Mutating an antibody Fv against a CopG domain protein

The target was a bacterial ribbon-helix-helix CopG domain-containing protein.

Target sequence: MAKPTTIRIPEDLLDEIDRFVQESNLDRSTYLREVLRKGFFLDKQDRILLKYVRKELSQMEVCKELNWDPWEFLSQLKTRNLFLNIDLEDWLDASEIPS

Starting heavy chain (HC) and light chain (LC), each numbered sequentially: VH: EVQLVQSGAEVKKPGSSVKVSCKASGGSLSDSIISWVRQAPGQGLEWMGVILFFNGLTNYAQKFQGRVTITADESTSTAYMELSSLRSEDTAVYYCARKGYDDGGGYVTYWGQGTLVTVSS VL: NFMLTQPHSVSESPGKTVTISCTRSSGSIGSNYVQWYQQRPGSAPTTVIYENSKRPSGVPDRFSGSIDSSSNSASLTISGLKTEDEADYYCQSFDSSGLSYVFGGGTKLTVL

Folding the sequences together gives this model.
Amino acid sequence: MAKPTTIRIPEDLLDEIDRFVQESNLDRSTYLREVLRKGFFLDKQDRILLKYVRKELSQMEVCKELNWDPWEFLSQLKTRNLFLNIDLEDWLDASEIPS
Amino acid sequence: EVQLVQSGAEVKKPGSSVKVSCKASGGSLSDSIISWVRQAPGQGLEWMGVILFFNGLTNYAQKFQGRVTITADESTSTAYMELSSLRSEDTAVYYCARKGYDDGGGYVTYWGQGTLVTVSS
Amino acid sequence: NFMLTQPHSVSESPGKTVTISCTRSSGSIGSNYVQWYQQRPGSAPTTVIYENSKRPSGVPDRFSGSIDSSSNSASLTISGLKTEDEADYYCQSFDSSGLSYVFGGGTKLTVL
């Protein structure tokens, strides 16, 4: 269920968005919601992964927060070029989720 | 969008081996998790194993441990699944699958077209 | 290690609503995301639900997914059934004890 909310968008950005939506034959409201969702999710992942890099969160805590399995965790680190020195034995130990 | 293109159908004799390839088209598999899944005629999907493409880290289903080998070749953006000591019950369509992002930012599974392997005497 | 159990088949008339269940045998259904795949005859599977309840781009909003901790199950619900929805449907999750992916046995949906 959607709730209305209001934000001010800089005119030049809104003009670019409107031009792109029109050229791409997209619905403006649908496009904005999808971009907002995508942007929020990516930003959340980056902020949580930064805490992992800073050793403020463990692999288990990151995976729980982002609901990633251990394979996805490694893939996401590789995507961001953060997989330089991970110890695979530590990854295996951290991947055993206490049920 | 990255498509997974698999090698063509194969007919094999019992006791032999088969090696199925899965190649990325339109992109890289470097950060990909690639699973191999098979489906015998009229049956469900059966997970065989997984590889993290760039470093070759694998895990196999217990049923296939000792008979399956999954590998990756970064130079050709191709993953391989080799199944040895083939039996008639290994007759199946073999799929590769990877996770990727769709246009809306969803982290979804994309499947190769499948490779029919027929094991008969 | 756990299993995902689905009904073997379900059927319903066009325009109606059908629900396909996926019950996890041990451990919590909420421990790992559930995906749902649609497979038409002769074709590779395609994703219709990811992360329990989300739809990939291009999947109609008449497809929905949910999980229920009390029955330890996931559900795929298809409203406004169309004949093109006739397919096999598989749920899938992750088993942390084996670092492995698990598929349900599959459900054949017939649209009569």

All structures and outcomes below are computed predictions, and none has been tested experimentally.

1. Compared with the starting design, HC K99Y + LC Y33Q was computed to be strongly negative for binding. HC K99, in CDR-H3, had formed a salt bridge with target E72, while LC Y33, in CDR-L1, had rested against target N67. The variant could not be placed reliably on the target. Losing the charge pair was a plausible cause, though neither mutation was tried alone.

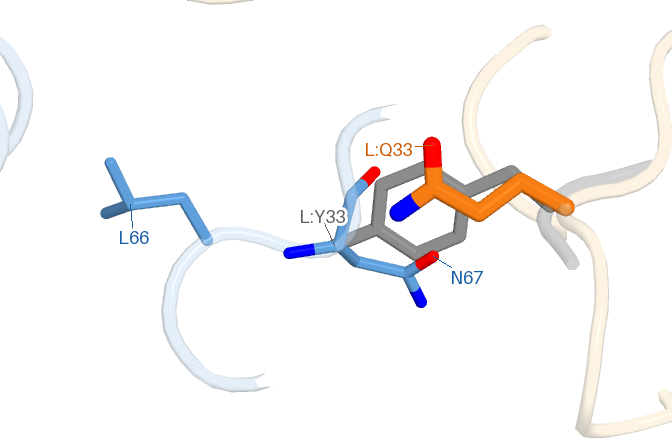
LC Y33Q overlaid on the earlier pose near target L66 and N67, with the old side chain gray, the new one orange and target residues blue. Only one of the repeated predictions is pictured each time, with dashes for its possible hydrogen bonds; the text follows the consensus of the predictions, so the two can differ.

2. With HC V50I + HC F54I + HC L57P, predicted binding weakened sharply. In CDR-H2, HC V50 and L57 had both touched target W71, with HC L57 also reaching target W91, and HC F54 had lain against target K78 and F83. No dependable complex emerged. Proline restricts the backbone and may have distorted this hydrophobic loop.

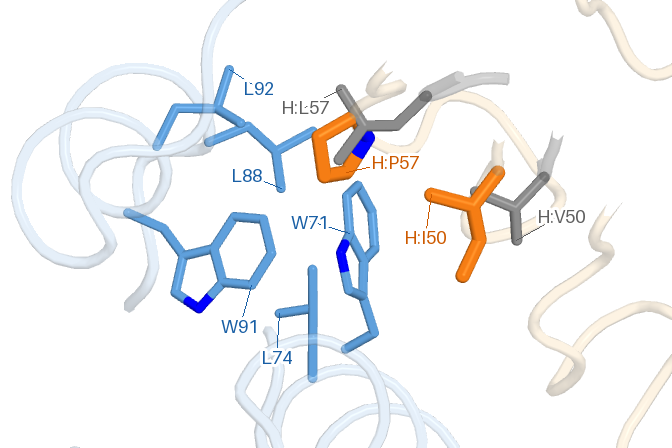
HC L57P and HC V50I with target W71, L74, L88, W91 and L92.

3. Applied to the starting design, LC Y33Q + LC Y101H was predicted to disfavor binding heavily. LC Y33 had contacted target N67, and LC Y101, in CDR-L3, had hydrogen-bonded to target D69 while leaning on W71. The new contacts were uncertain, but the shorter histidine may have failed to reach the aspartate.

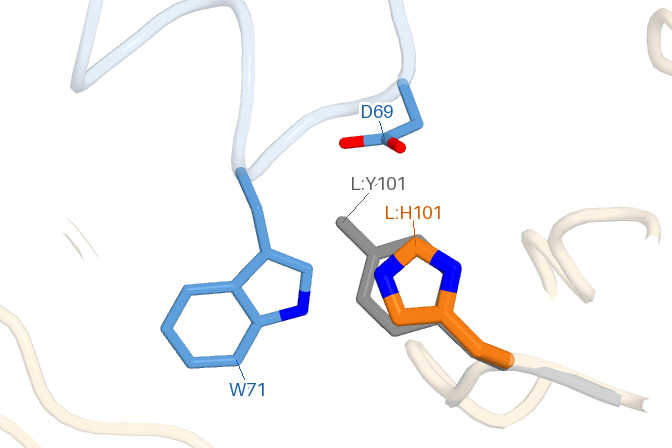
LC Y101H overlaid on the earlier pose beside target D69 and W71.

4. According to the structural model, HC V50Y decreased binding to the target. The valine had been one of several side chains surrounding W71 on a target helix. Although the variant's placement was unresolved, this single mutation suggested that the site had little room for a bulky ring.

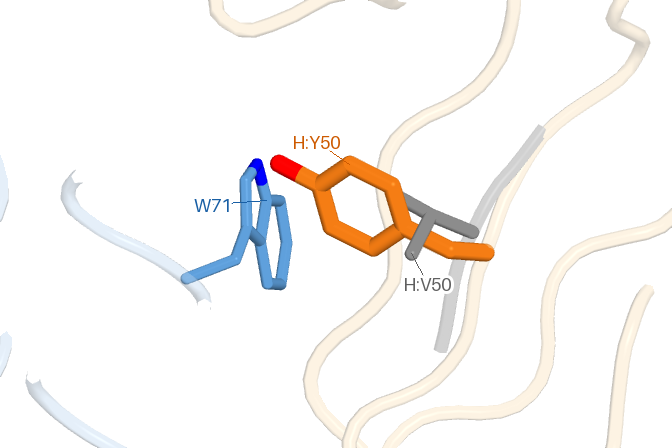
HC V50Y overlaid on the earlier pose beside target W71.

5. Carrying HC D31S + LC F94Y + LC L99D, the binder was expected to bind much less readily. HC D31, in CDR-H1, had hydrogen-bonded to target T79. In CDR-L3, LC F94 had covered target D69, P70 and W71, and LC L99 had met target P70 and S95. No trustworthy pose was found. Putting a charge against that nonpolar proline may have been costly.

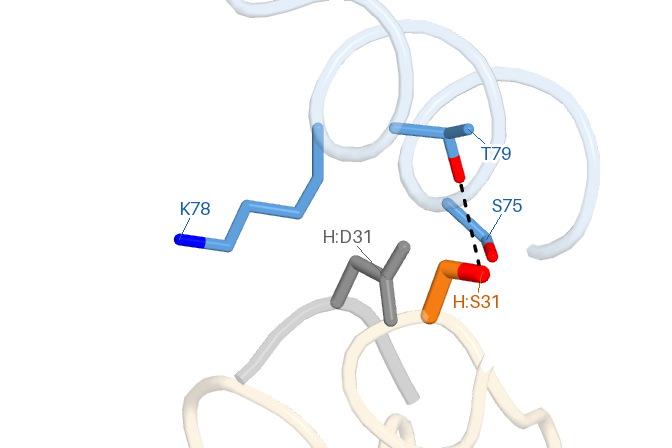
HC D31S with target S75, K78 and T79.

6. Against the starting design, LC Y33F + LC S96G + LC L99I was computed to be strongly negative for binding. The original residues had touched target N67, I97 and P70, respectively, and their replacements could not be located with confidence. Even these modest changes removed hydroxyls, added backbone freedom and moved a side-chain branch, any of which could have mattered.

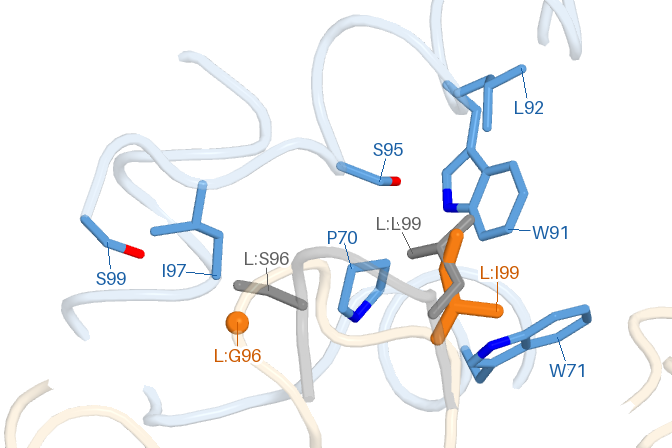
LC L99I and LC S96G overlaid on the earlier pose near target P70, W71, S95 and I97.

7. With HC D31E + HC V50A + LC Y33F, modelled binding fell steeply. The binder's position was again unclear. A longer acid may have disturbed the hydrogen bond to target T79, alanine may have left a gap beside target W71, and phenylalanine removed a hydroxyl from the ring facing target N67.

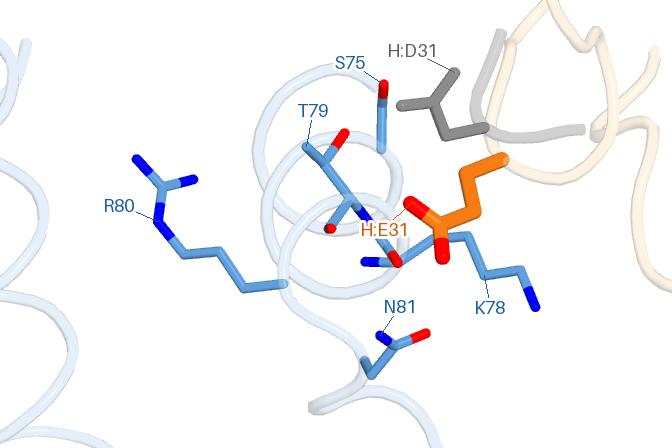
HC D31E overlaid on the earlier pose near target S75, K78 and T79.

8. Applied to the starting design, HC G105W was predicted to favor binding. This CDR-H3 glycine had only grazed target K38, whereas tryptophan lay against target R37, a suitable partner for an aromatic ring. HC K99 gained a salt bridge to target D69, and HC Y101 switched its hydrogen bond from target Q76 to Q45, so some benefit may have come from loop rearrangement. This variant became the working design.

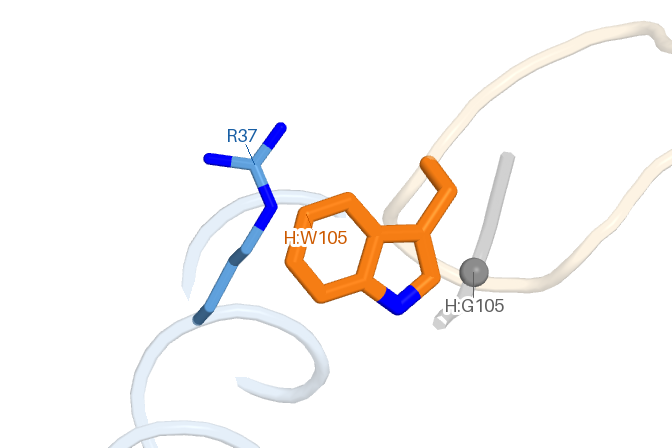
HC G105W beside target R37, with the previous binder overlaid on the new pose.

9. According to the model, HC D31S + HC Y101F + LC F94Y greatly decreased binding relative to the working design. No reliable arrangement emerged. Phenylalanine lacked the hydroxyl with which HC Y101 could bond to target Q45, serine may have fallen short of target T79, and LC Y94 added polarity to a ring that had covered target P70 and W71.

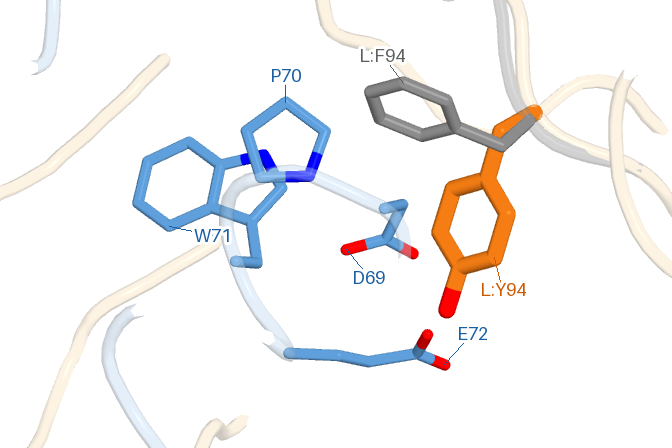
LC F94Y overlaid on the earlier pose near target D69, P70, W71 and E72.

10. Given HC Y101N + HC Y107I + LC S53N, the binder was expected to bind more readily. In CDR-H3, HC N101 touched target T79 instead of Q45 and Q76. HC I107 stayed against target E72 and Q76 but gave up the tyrosine's hydrogen bonds. The HC G100 backbone gained a hydrogen bond to target Q76, perhaps because smaller neighbors let the loop settle. LC position 53, in CDR-L2, made no lasting contact either way. All three mutations entered the working design.

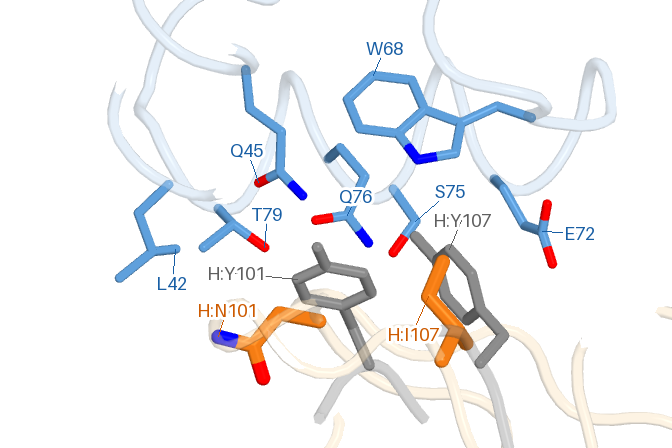
HC Y107I and HC Y101N with target Q45, E72, S75, Q76 and T79.

11. Compared with the working design, HC I33V + HC D102N + LC S96I was computed to be negative for binding. In CDR-H1, the shorter HC V33 kept target W71 but lost E72 and S75. HC N102 lost the aspartate's hydrogen bonds to target Q45 and Q76. LC I96 traded a hydrogen bond to the target I97 backbone for contact with target P70, apparently too little compensation.

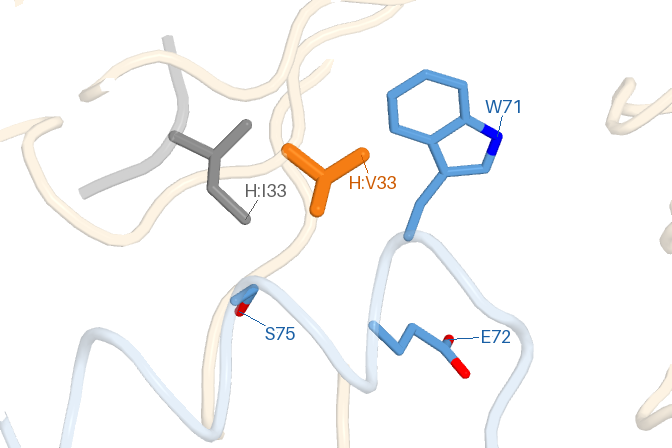
HC I33V with target W71, E72 and S75.

12. With HC D103G + LC L99K, predicted binding weakened greatly. LC L99 had nestled among target P70, W71, W91, S95 and E96, its backbone hydrogen-bonding to W71. Lysine kept only target E96, forming a salt bridge. HC position 103 was marginal before and after, so the likelier explanation was that a surface charge pair could not replace hydrophobic packing.

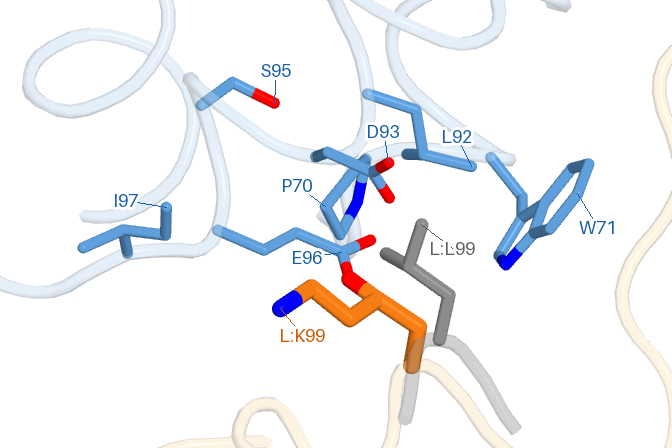
LC L99K with target P70, W71, S95 and E96.

13. Applied to the working design, HC G104R + HC W105K + LC L99G was predicted to disfavor binding strongly. LC G99 surrendered nearly all the leucine's contacts, and HC K105 lost the tryptophan's contacts with target E34, R37 and K38. HC R104 merely brushed target K38. Lost packing and positive charges near a basic patch may both have contributed.

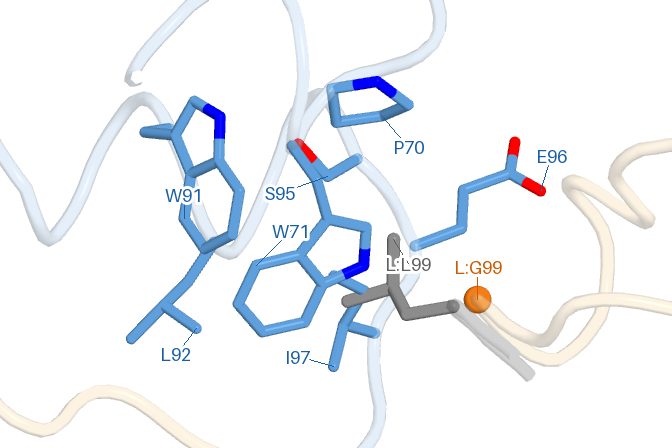
LC L99G with target P70, W71, W91 and I97.

14. In the structural model, HC F54E + HC L57W + LC L99Y sharply decreased binding. The complex was too uncertain to show new contacts. Both leucines had adjoined target W71 and W91, where larger rings may not have fitted, and glutamate removed the aromatic surface that had met target K78 and F83.

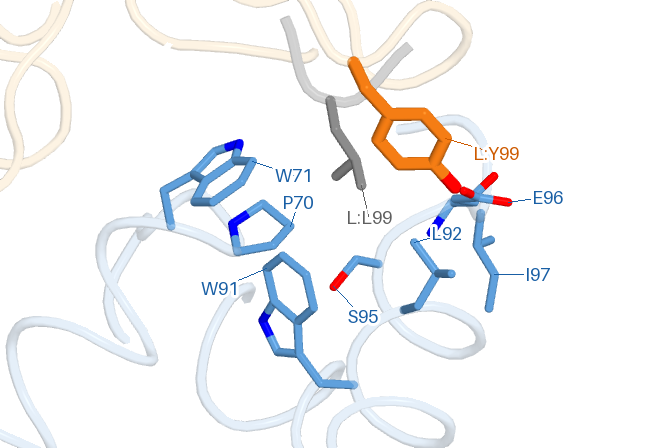
LC L99Y overlaid on the earlier pose near target P70, W71, W91 and S95.

15. Bearing HC W105G + LC N32H, the binder was expected to bind more readily. The restored glycine gave up packing against target E34, R37 and K38, but its backbone hydrogen-bonded to target Q45. HC D103 gained a salt bridge to target K38, and HC N101 a hydrogen bond to target Q76. In CDR-L1, LC H32 skimmed target N67 and D69, where asparagine had made no stable contact. Glycine may have suited the loop as altered in variant 10, but its effect could not be separated from the histidine's. Both mutations were carried forward.

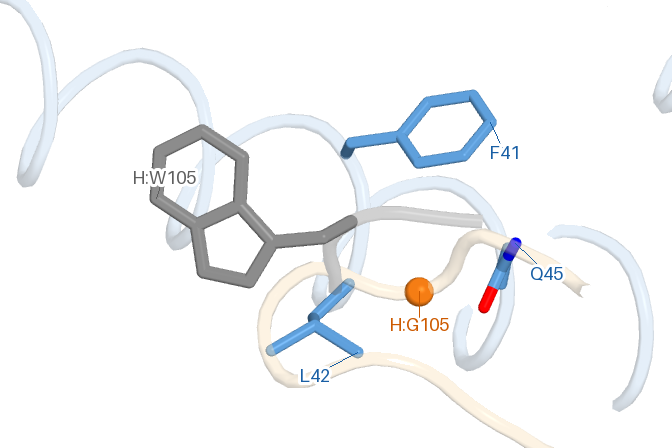
HC W105G near target F41, L42 and Q45, with the previous binder overlaid on the new pose.

16. Against the working design, HC N59Y + LC Y33D was computed to be strongly negative for binding. HC Y59, in CDR-H2, still touched target W71, and LC D33 added a hydrogen bond to its contact with target N67. The salt bridge from HC D103 to target K38 disappeared, but contacts at the mutated sites did not explain so large a drop.

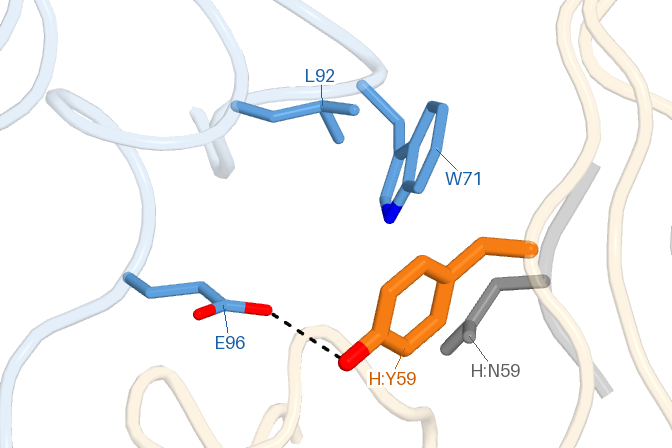
HC N59Y with target W71, L92 and E96.

The best design was variant 15, which differed from the start by HC Y101N + HC Y107I + LC N32H + LC S53N and was predicted to bind far better, with a confidently modelled interface.

Final sequence: VH: EVQLVQSGAEVKKPGSSVKVSCKASGGSLSDSIISWVRQAPGQGLEWMGVILFFNGLTNYAQKFQGRVTITADESTSTAYMELSSLRSEDTAVYYCARKGNDDGGGIVTYWGQGTLVTVSS VL: NFMLTQPHSVSESPGKTVTISCTRSSGSIGSHYVQWYQQRPGSAPTTVIYENNKRPSGVPDRFSGSIDSSSNSASLTISGLKTEDEADYYCQSFDSSGLSYVFGGGTKLTVL

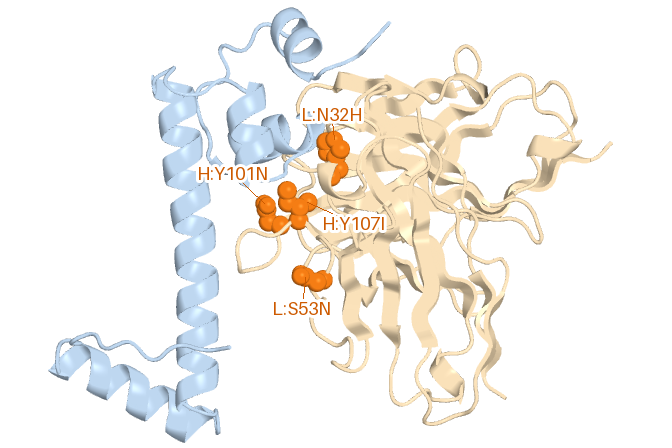
The final complex, with the target pale blue, the binder pale orange and side chains that differ from the start as orange spheres.

The predictions favored a close-fitting, largely hydrophobic enclosure for target P70 and W71. It used aliphatic side chains at HC I33, V50, L52 and L57 and LC L99, rings at LC F94 and Y101, and a small amide at HC N59. Around it, they favored a positive HC K99 for target D69 and E72, a hydrogen-bonding HC D31 for target T79, and aromatics at HC F54 and LC Y33.

In CDR-H3, the preferred combination was compact: polar HC N101 for target Q76 and T79, acidic HC D103 for target K38, HC G105 for target Q45, and aliphatic HC I107 against target E72 and Q76. The predictions argued against resizing or charging the enclosure, especially at HC V50 and LC L99, and against adding positive charge near target R37 and K38. Because most mutations came in groups, these preferences were firmer for patches than for single residues.